# Side-chain changes in a helical minibinder against a DUF5082 protein

The target, a DUF5082 domain-containing protein from Lachnospiraceae: MNDTKIDAMFEILQTITKDITDMKKDITDMKKDMTDMKKDILGLKEETRDIRLHIENVTDKNISLLAENYCNLVQKLDENNKVTDNQLAYQIKVNYLISDMEKVKQEVAEIKKRIS

The starting design, a minibinder of 77 residues: SAEAEAFLAKMAKLRKQMNALAAQARDAEDQFIDAVENTGDEKLKKKLKKKMKKLSLQIGRLYRKYVRYRAMYIDAQ

In silico complex, binder last:
């Protein structure tokens, strides 16, 4: 009778010990998963920062070129009889071509990133 | 930070305003080129040069504001 109770208690202890061992394995696996996720999050943060800086640089460059174009136009309009209307119209057309070329250069740079 | 995000929003608004003014300036420039090449209307050319100058000066004022907010944004990061 006491041996039967001792055997039943031993069986319960073995089950608990196995459950604790299984829980320890699960905890170890979760710690590994958390470490992997932290690494992935850090990698995504770095990529996001790089993308943001690229967008900021492109938008800053574009607005700076626009401002420079119109600052130069003011200077040419303030020049008295040194520039004919034909020369001014030609200079405006040249500035259109420069602006379009800059847009093409940006598009080529983006294509190169996607191909690489 | 909330402060840096506010400066970015101001910069985006100024870019939108500058692009809108540039579109109007482009229209005036196109009309000026047409007047030079096809009509020779001296009154129209003079009027268009005044309009181009006005728009260009407005763009310059907005750009100076844009540069100030950019500096504030960099400092707030």
């Amino acid at each position: 009778m006491n041996d039967t109770k001792i055997d039943a208690m031993f069986e319960i202890l073995q089950t608990i010990t196995k459950d604790i061992t299984d829980m320890k394995k699960d905890i170890t696996d979760m710690k590994k998963d958390m470490t992997d996720m932290k690494k992935d999050i850090l990698g995504l943060k770095e990529e996001t920062r790089d993308i943001r800086l690229h967008i900021e640089n492109v938008t800053d460059k574009n607005i700076s070129l626009l401002a420079e174009n119109y600052c130069n136009l003011v200077q040419k309009l303030d020049e008295n009889n040194k520039v004919t209307d034909n020369q001014l119209a030609y200079q405006i057309k040249v500035n259109y071509l420069i602006s379009d070329m800059e847009k093409v250069k940006q598009e080529v740079a983006e294509i190169k990133k996607r191909i690489s | 930070s909330a402060e840096a995000e506010a400066f970015l929003a101001k910069m985006a608004k100024l870019r939108k305003q500058m692009n809108a003014l540039a579109a109007q300036a482009r229209d005036a420039e196109d009309q000026f080129i047409d007047a030079v090449e096809n009509t020779g209307d001296e009154k129209l050319k003079k009027k268009l040069k005044k309009k181009m100058k006005k728009l260009s000066l407005q763009i310059g004022r907005l750009y100076r504001k844009y540069v100030r907010y950019r500096a504030m944004y960099i400092d707030a990061q």

The site runs along a helical surface of the target. Arg49, Arg52, Glu56 and Asp60 form a charged end, Ile63, Leu66, Tyr70, Val74 and Leu77 a largely hydrophobic middle, and Asp85, Leu88, Ala89, Ile92, Lys93 and Tyr96 a mixed far end. The binder lays two helices against this surface.

All structures and binding outcomes here are computed rather than measured. Each variant is made from the running best, initially the starting design, and compared with it. Changes always refer to the binder.

## 1. p.Arg26Tyr and p.Tyr73Ile

Binder Arg26, in helix 1, rests against and hydrogen-bonds to target Tyr96, while Tyr73, in helix 2, does likewise with target Glu56. In simulations of the complex, this variant is predicted to bind less favorably than the running best and is set aside.

The new Tyr26 contacts target Tyr70 and Tyr96, with a backbone hydrogen bond to the latter, but Ile73 finds no lasting partner. Isoleucine's shorter reach may be responsible, although neither change is tested alone.

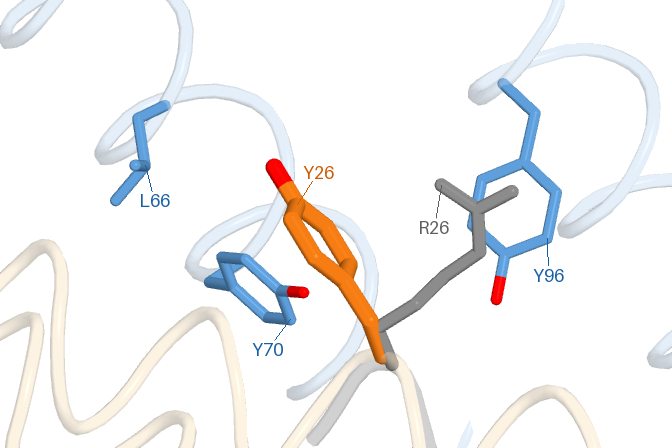
The p.Arg26Tyr change beside target Leu66, Tyr70 and Tyr96, with the old side chain gray, the new one orange and target residues blue. Each close-up shows one of several predicted models, with close polar atoms joined by dashes; the discussion ignores those that don't recur across predictions.

## 2. p.Met11Gln and p.Tyr63Trp

Binder Met11, in helix 1, makes no persistent target contact, whereas Tyr63, in helix 2, covers target Ile63, Ser64 and Ala67. The predicted verdict is essentially unchanged binding, and the running best stands.

Gln11 stays off the target and Trp63 covers the same patch, suggesting that either aromatic ring fits. Elsewhere, binder Glu5 gains a salt bridge to target Arg52, and binder Lys53 meets target Leu77, without evident benefit.

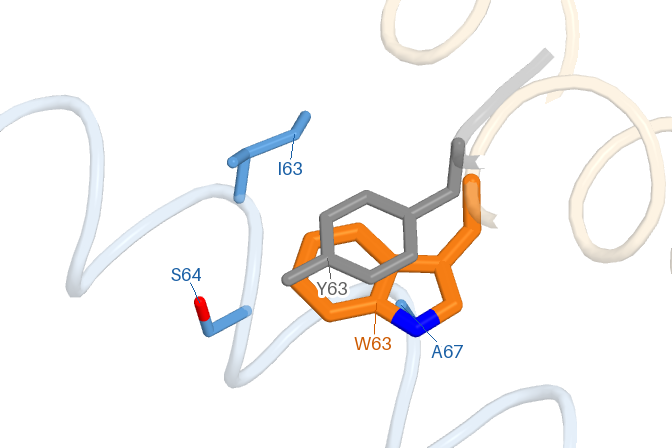
The p.Tyr63Trp change beside target Ile63, Ser64 and Ala67.

## 3. p.Met18Lys and p.Ile33Tyr

In binder helix 1, Met18 touches target Ile63, and Ile33 sits among target Ala89, Ile92, Lys93 and Tyr96. Following these changes, the target is expected to be bound far worse than by the running best.

The variant cannot be placed reliably on the target and is dropped. A charge against hydrophobic Ile63 of the target, or a ring too large for position 33, could each account for this.

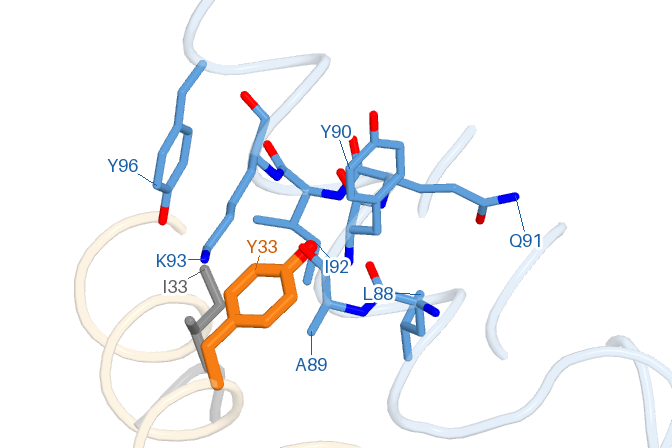
The p.Ile33Tyr change, overlaid on the earlier design's pose, near target Ala89, Ile92, Lys93 and Tyr96.

## 4. p.Met52Leu and p.Tyr66Arg

In binder helix 2, Met52 grazes target Leu73, Leu77 and Ile92, while Tyr66 hydrogen-bonds to target Asp60 and leans on Ile63. In the modelled complex, the variant is predicted to bind more favorably than the running best, and both changes are carried forward.

Leu52 remains peripheral, but Arg66 forms salt bridges with target Glu56 and Asp60 while still touching Ile63. Matching this acidic patch with a long cation probably explains the gain, though Leu52 may contribute. Binder Glu5 now meets target Arg49, and binder Leu8 meets target Arg52 and Leu53. Hydrogen bonds from binder Glu29 to target Tyr96 and binder Tyr73 to target Glu56 disappear.

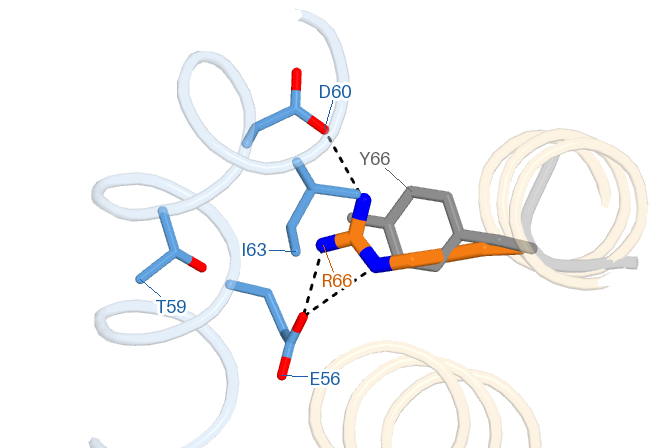
The p.Tyr66Arg change, with the earlier binder overlaid on the variant's pose, near target Glu56, Thr59, Asp60 and Ile63.

## 5. p.Glu5Lys and p.Ala25Phe

In binder helix 1, Glu5 lies against target Arg49 and Ala25 against target Tyr70. The computed verdict is greatly reduced binding, so neither change is kept.

No dependable arrangement of the complex emerges. Phenylalanine may crowd target Tyr70 where a methyl group fits, and lysine may repel target Arg49.

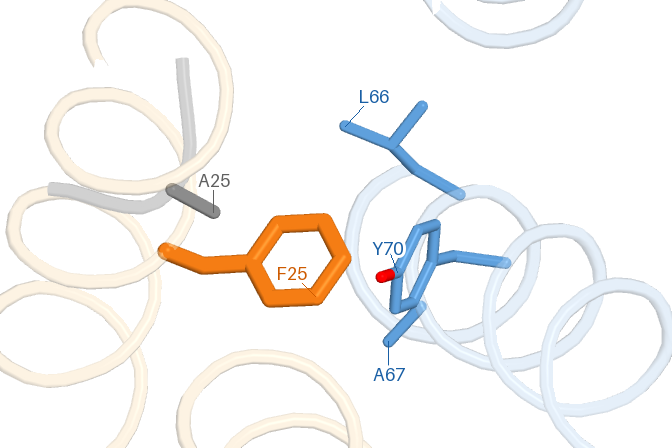
The p.Ala25Phe change beside target Leu66, Ala67 and Tyr70.

## 6. p.Asn19Tyr and p.Phe32Tyr

In binder helix 1, Asn19 brushes target Ile63 and Leu66, and Phe32 lies across target Asp85, Leu88, Ala89 and Ile92. With both tyrosines in place, the target is predicted to be bound about as well as by the running best, which is retained.

Tyr19 settles against target Ile63, and Tyr32 keeps the ring's contacts while hydrogen-bonding to target Asp85. These additions bring no clear gain, perhaps because removing water from polar groups offsets them.

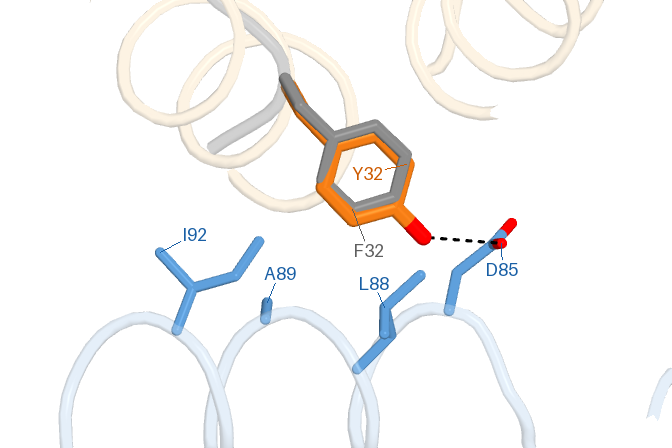
The p.Phe32Tyr change beside target Asp85, Leu88, Ala89 and Ile92.

## 7. p.Lys53Phe and p.Arg70Lys

In binder helix 2, Lys53 touches target Leu77 and forms a salt bridge with Asp78, while Arg70 pairs with target Asp60. In simulations, the variant is predicted to bind more favorably than the running best and replaces it.

Phe53 gives up the salt bridge but stays against target Leu77, and Lys70 preserves the pairing with target Asp60. Binder Arg26 also gains a backbone hydrogen bond to target Tyr96. A nonpolar ring plausibly suits the leucine better than lysine does, but the credit cannot be assigned to one change.

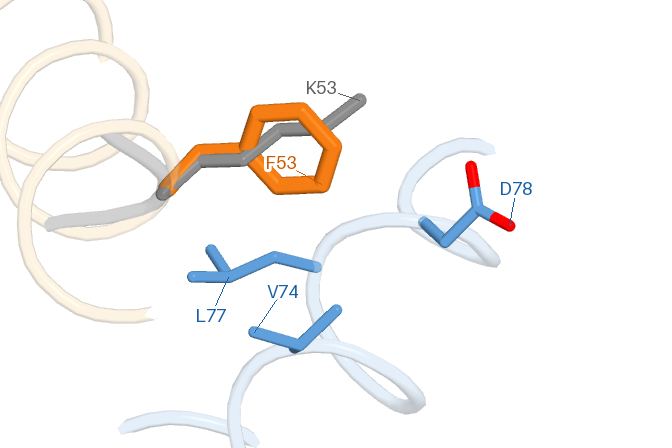
The p.Lys53Phe change beside target Val74, Leu77 and Asp78.

## 8. p.Ile59Val and p.Arg66Lys

In binder helix 2, Ile59 contacts target Tyr70, and Arg66 bridges target Glu56 and Asp60 while touching Ile63. The modelled verdict is reduced binding, and the variant is discarded.

Val59 still reaches target Tyr70, but Lys66 retains only the bridge to target Glu56. Positive charge alone seems insufficient, since arginine's broad guanidinium group can span neighboring carboxylates more readily than lysine's amine. The smaller valine may also cost something.

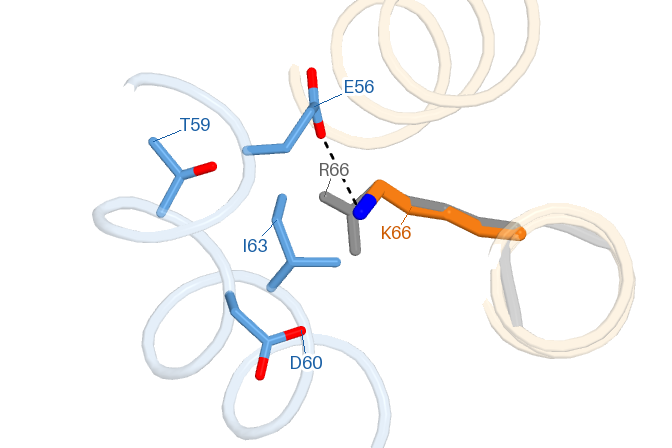
The p.Arg66Lys change beside target Glu56, Thr59, Asp60 and Ile63.

## 9. p.Ala12Asp and p.Ile33Gly

In binder helix 1, Ala12 skims target Arg52 and Glu56, and Ile33 nests against target Ala89, Ile92 and Lys93. After these changes, the target is expected to be bound much less well than by the running best, so both are rejected.

Asp12 contacts target Arg52 but brings its negative charge near Glu56, while Gly33 scarcely reaches target Ala89. Repulsion, lost hydrophobic contact and glycine's low helix propensity may all contribute.

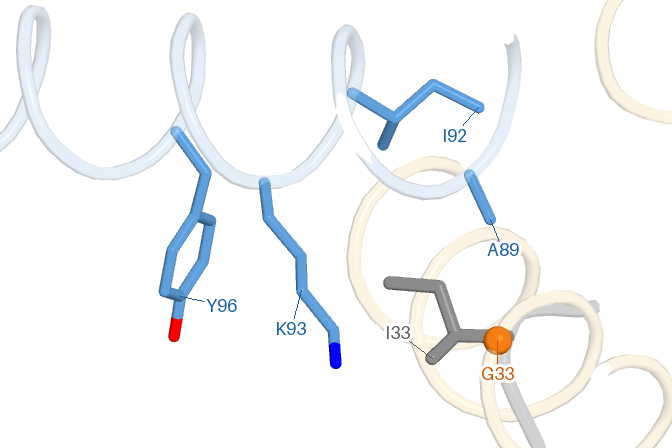
The p.Ile33Gly change beside target Ala89, Ile92, Lys93 and Tyr96.

## 10. p.Asp30Glu and p.Phe32Leu

In binder helix 1, Asp30 hydrogen-bonds to target Tyr96, and Phe32 spans target Asp85, Leu88, Ala89 and Ile92. In the simulated complex, the variant is predicted to bind less favorably than the running best and is not adopted.

Glu30 loses the hydrogen bond, and Leu32 keeps only target Leu88. Binder Val36 also parts from target Ala89. Leucine probably covers too little of this patch, although the longer acid may share the blame.

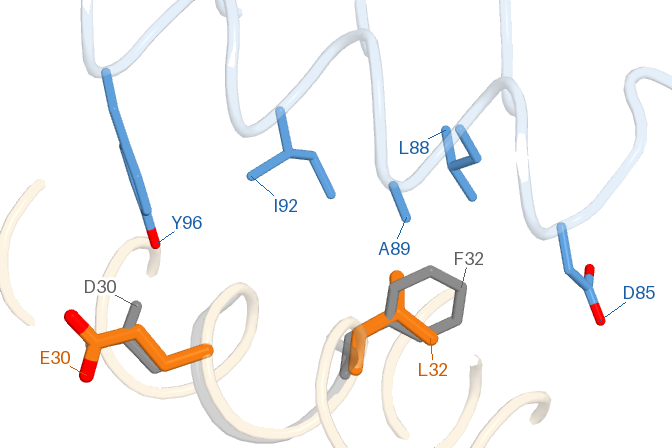
The p.Phe32Leu and p.Asp30Glu changes beside target Asp85, Leu88, Ala89, Ile92 and Tyr96.

## 11. p.Glu29Arg and p.Lys70Ile

Binder Glu29, in helix 1, lies among target Tyr70, Ile92 and Tyr96 and hydrogen-bonds to Tyr70. Binder Lys70 pairs with target Asp60. The predicted verdict is sharply reduced binding, leaving the running best in place.

The variant's position is too uncertain for contacts to be read. Arginine cannot accept a hydrogen bond as glutamate does, and isoleucine cannot form a salt bridge, so either change could be at fault.

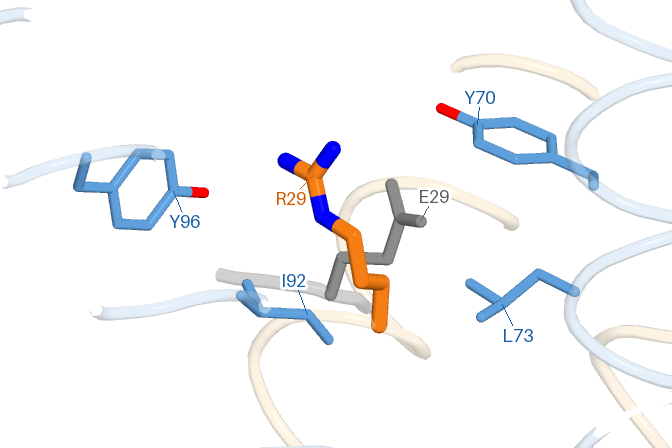
The p.Glu29Arg change beside target Tyr70, Leu73, Ile92 and Tyr96.

## 12. p.Tyr63Val and p.Arg66Glu

Binder Tyr63 covers target Ile63, Ser64 and Ala67, and binder Arg66 engages target Glu56, Asp60 and Ile63. Following these changes, the target is predicted to be bound far worse than by the running best, and neither is retained.

Val63 loses target Ser64, and Glu66 keeps only target Ile63. Binder Glu5 and Leu8 also lose contact with target Arg49, Arg52 and Leu53. The likeliest cause is the exchange of salt bridges for a negative charge facing an acidic patch.

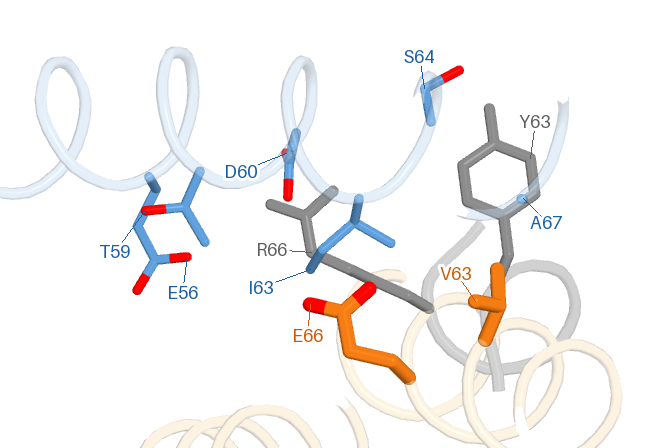
The p.Tyr63Val and p.Arg66Glu changes near target Glu56, Asp60, Ile63, Ser64 and Ala67.

## 13. p.Met18Ile and p.Arg26Lys

Binder Met18 touches target Ile63 and Leu66, while binder Arg26 lies against and hydrogen-bonds to target Tyr96. In simulations, the variant is predicted to bind about as favorably as the running best, which stands.

Ile18 keeps target Ile63, and Lys26 only grazes target Tyr70 and Tyr96. The arginine's bonds may be dispensable, or a new salt bridge between binder Glu5 and target Arg49 may compensate.

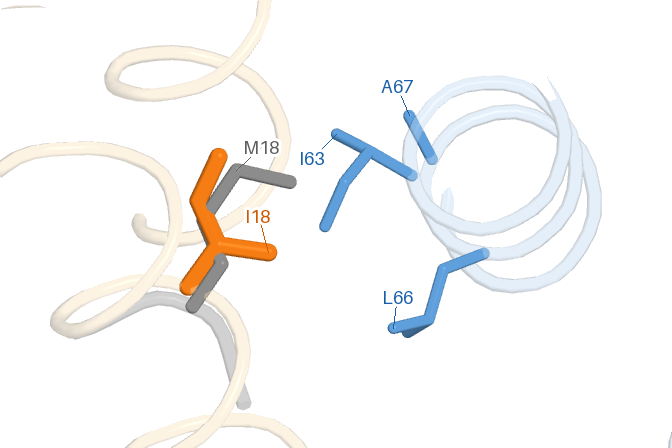
The p.Met18Ile change beside target Ile63, Leu66 and Ala67.

## 14. p.Glu29Asp and p.Arg66Glu

Binder Glu29 hydrogen-bonds to target Tyr70, and binder Arg66 pairs with target Glu56 and Asp60. The computed verdict is much weaker binding, and the variant is dropped.

No trustworthy binding geometry is found. Glu66 again accompanies a large loss, consistent with charge repulsion, so any cost of shortening the acid at position 29 remains unresolved.

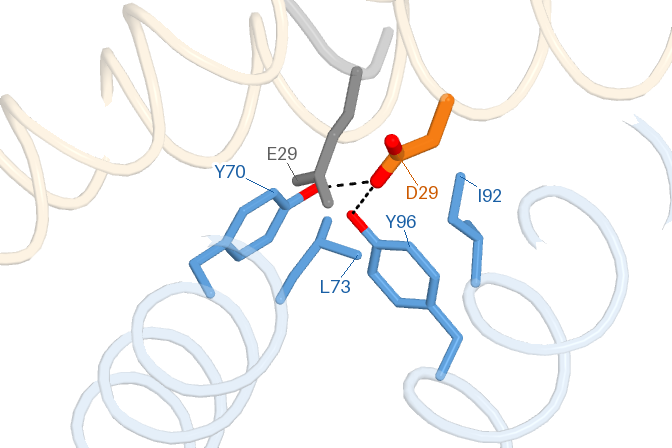
The p.Glu29Asp change beside target Tyr70, Leu73, Ile92 and Tyr96.

## 15. p.Glu29Pro and p.Phe53Lys

Binder Glu29 contacts target Tyr70, Ile92 and Tyr96, and binder Phe53 rests on target Leu77. With these changes, the target is expected to be bound far worse than by the running best, so neither goes forward.

Pro29 touches only target Tyr96, which loses hydrogen bonds to binder Arg26 and Asp30. Lys53 regains its bridge to target Asp78 but leaves Leu77. Proline probably distorts helix 1, and losing the phenylalanine may add to the damage.

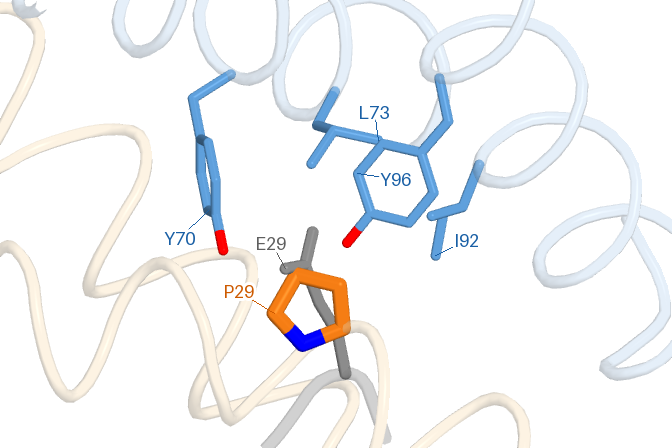
The p.Glu29Pro change beside target Tyr70, Leu73, Ile92 and Tyr96.

## 16. p.Ala22Glu and p.Tyr73Phe

Binder Ala22, in helix 1, touches target Leu66, and binder Tyr73 now rests on target Leu53. In the modelled complex, the variant binds about as favorably as the running best and does not replace it.

Both new residues keep the same partners. Glutamate's methylene groups may stand in for alanine, and the hydroxyl at position 73 appears unnecessary against leucine.

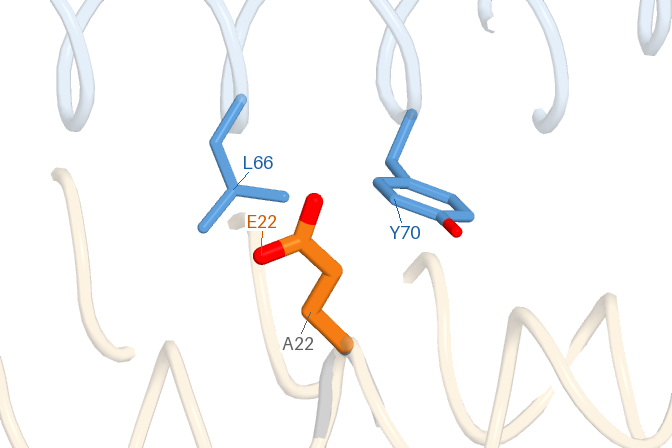
The p.Ala22Glu change beside target Leu66 and Tyr70.

## The resulting design and the target's preferences

The best design overall is variant 7, which carries p.Met52Leu, p.Lys53Phe, p.Tyr66Arg and p.Arg70Lys. It is predicted to bind better than the starting design, and its interface is modelled with confidence.

Its sequence is: SAEAEAFLAKMAKLRKQMNALAAQARDAEDQFIDAVENTGDEKLKKKLKKKLFKLSLQIGRLYRKRVRYKAMYIDAQ

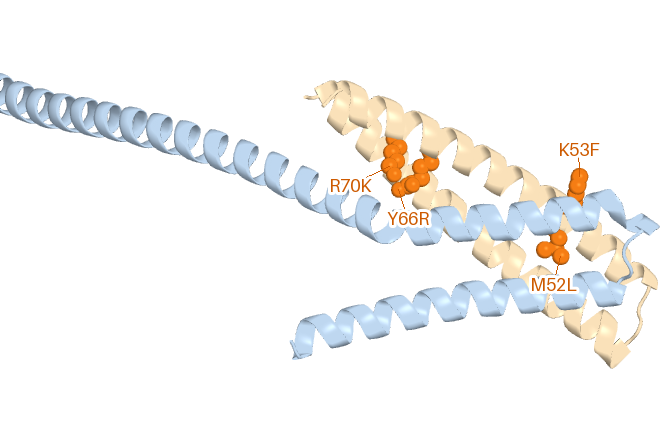
The whole final complex, with the target pale blue, the binder pale orange and side chains that differ from the start as orange spheres.

Because every variant carries paired changes, preferences at single positions are inferences. At target Glu56 and Asp60, the predictions favor positive charge, with arginine at binder position 66 and lysine or arginine at 70. Along the hydrophobic middle, they favor a nonpolar residue at binder position 18, an aromatic ring at 63 and phenylalanine at 53, against target Leu77. Around target Tyr70, they favor a small residue at binder position 25 and a hydrogen-bonding glutamate at 29. At the far end, around target Ala89 and Ile92, they favor an aromatic ring at binder position 32 and isoleucine at 33.

Binder positions 11, 19, 22 and 26 appear more tolerant, and 73 accepts tyrosine or phenylalanine. The predictions disfavor acids at binder positions 12 and 66, lysine at 18, bulky rings at 25 and 33, smaller side chains at 32 and 33, and glycine or proline in the contact face of helix 1.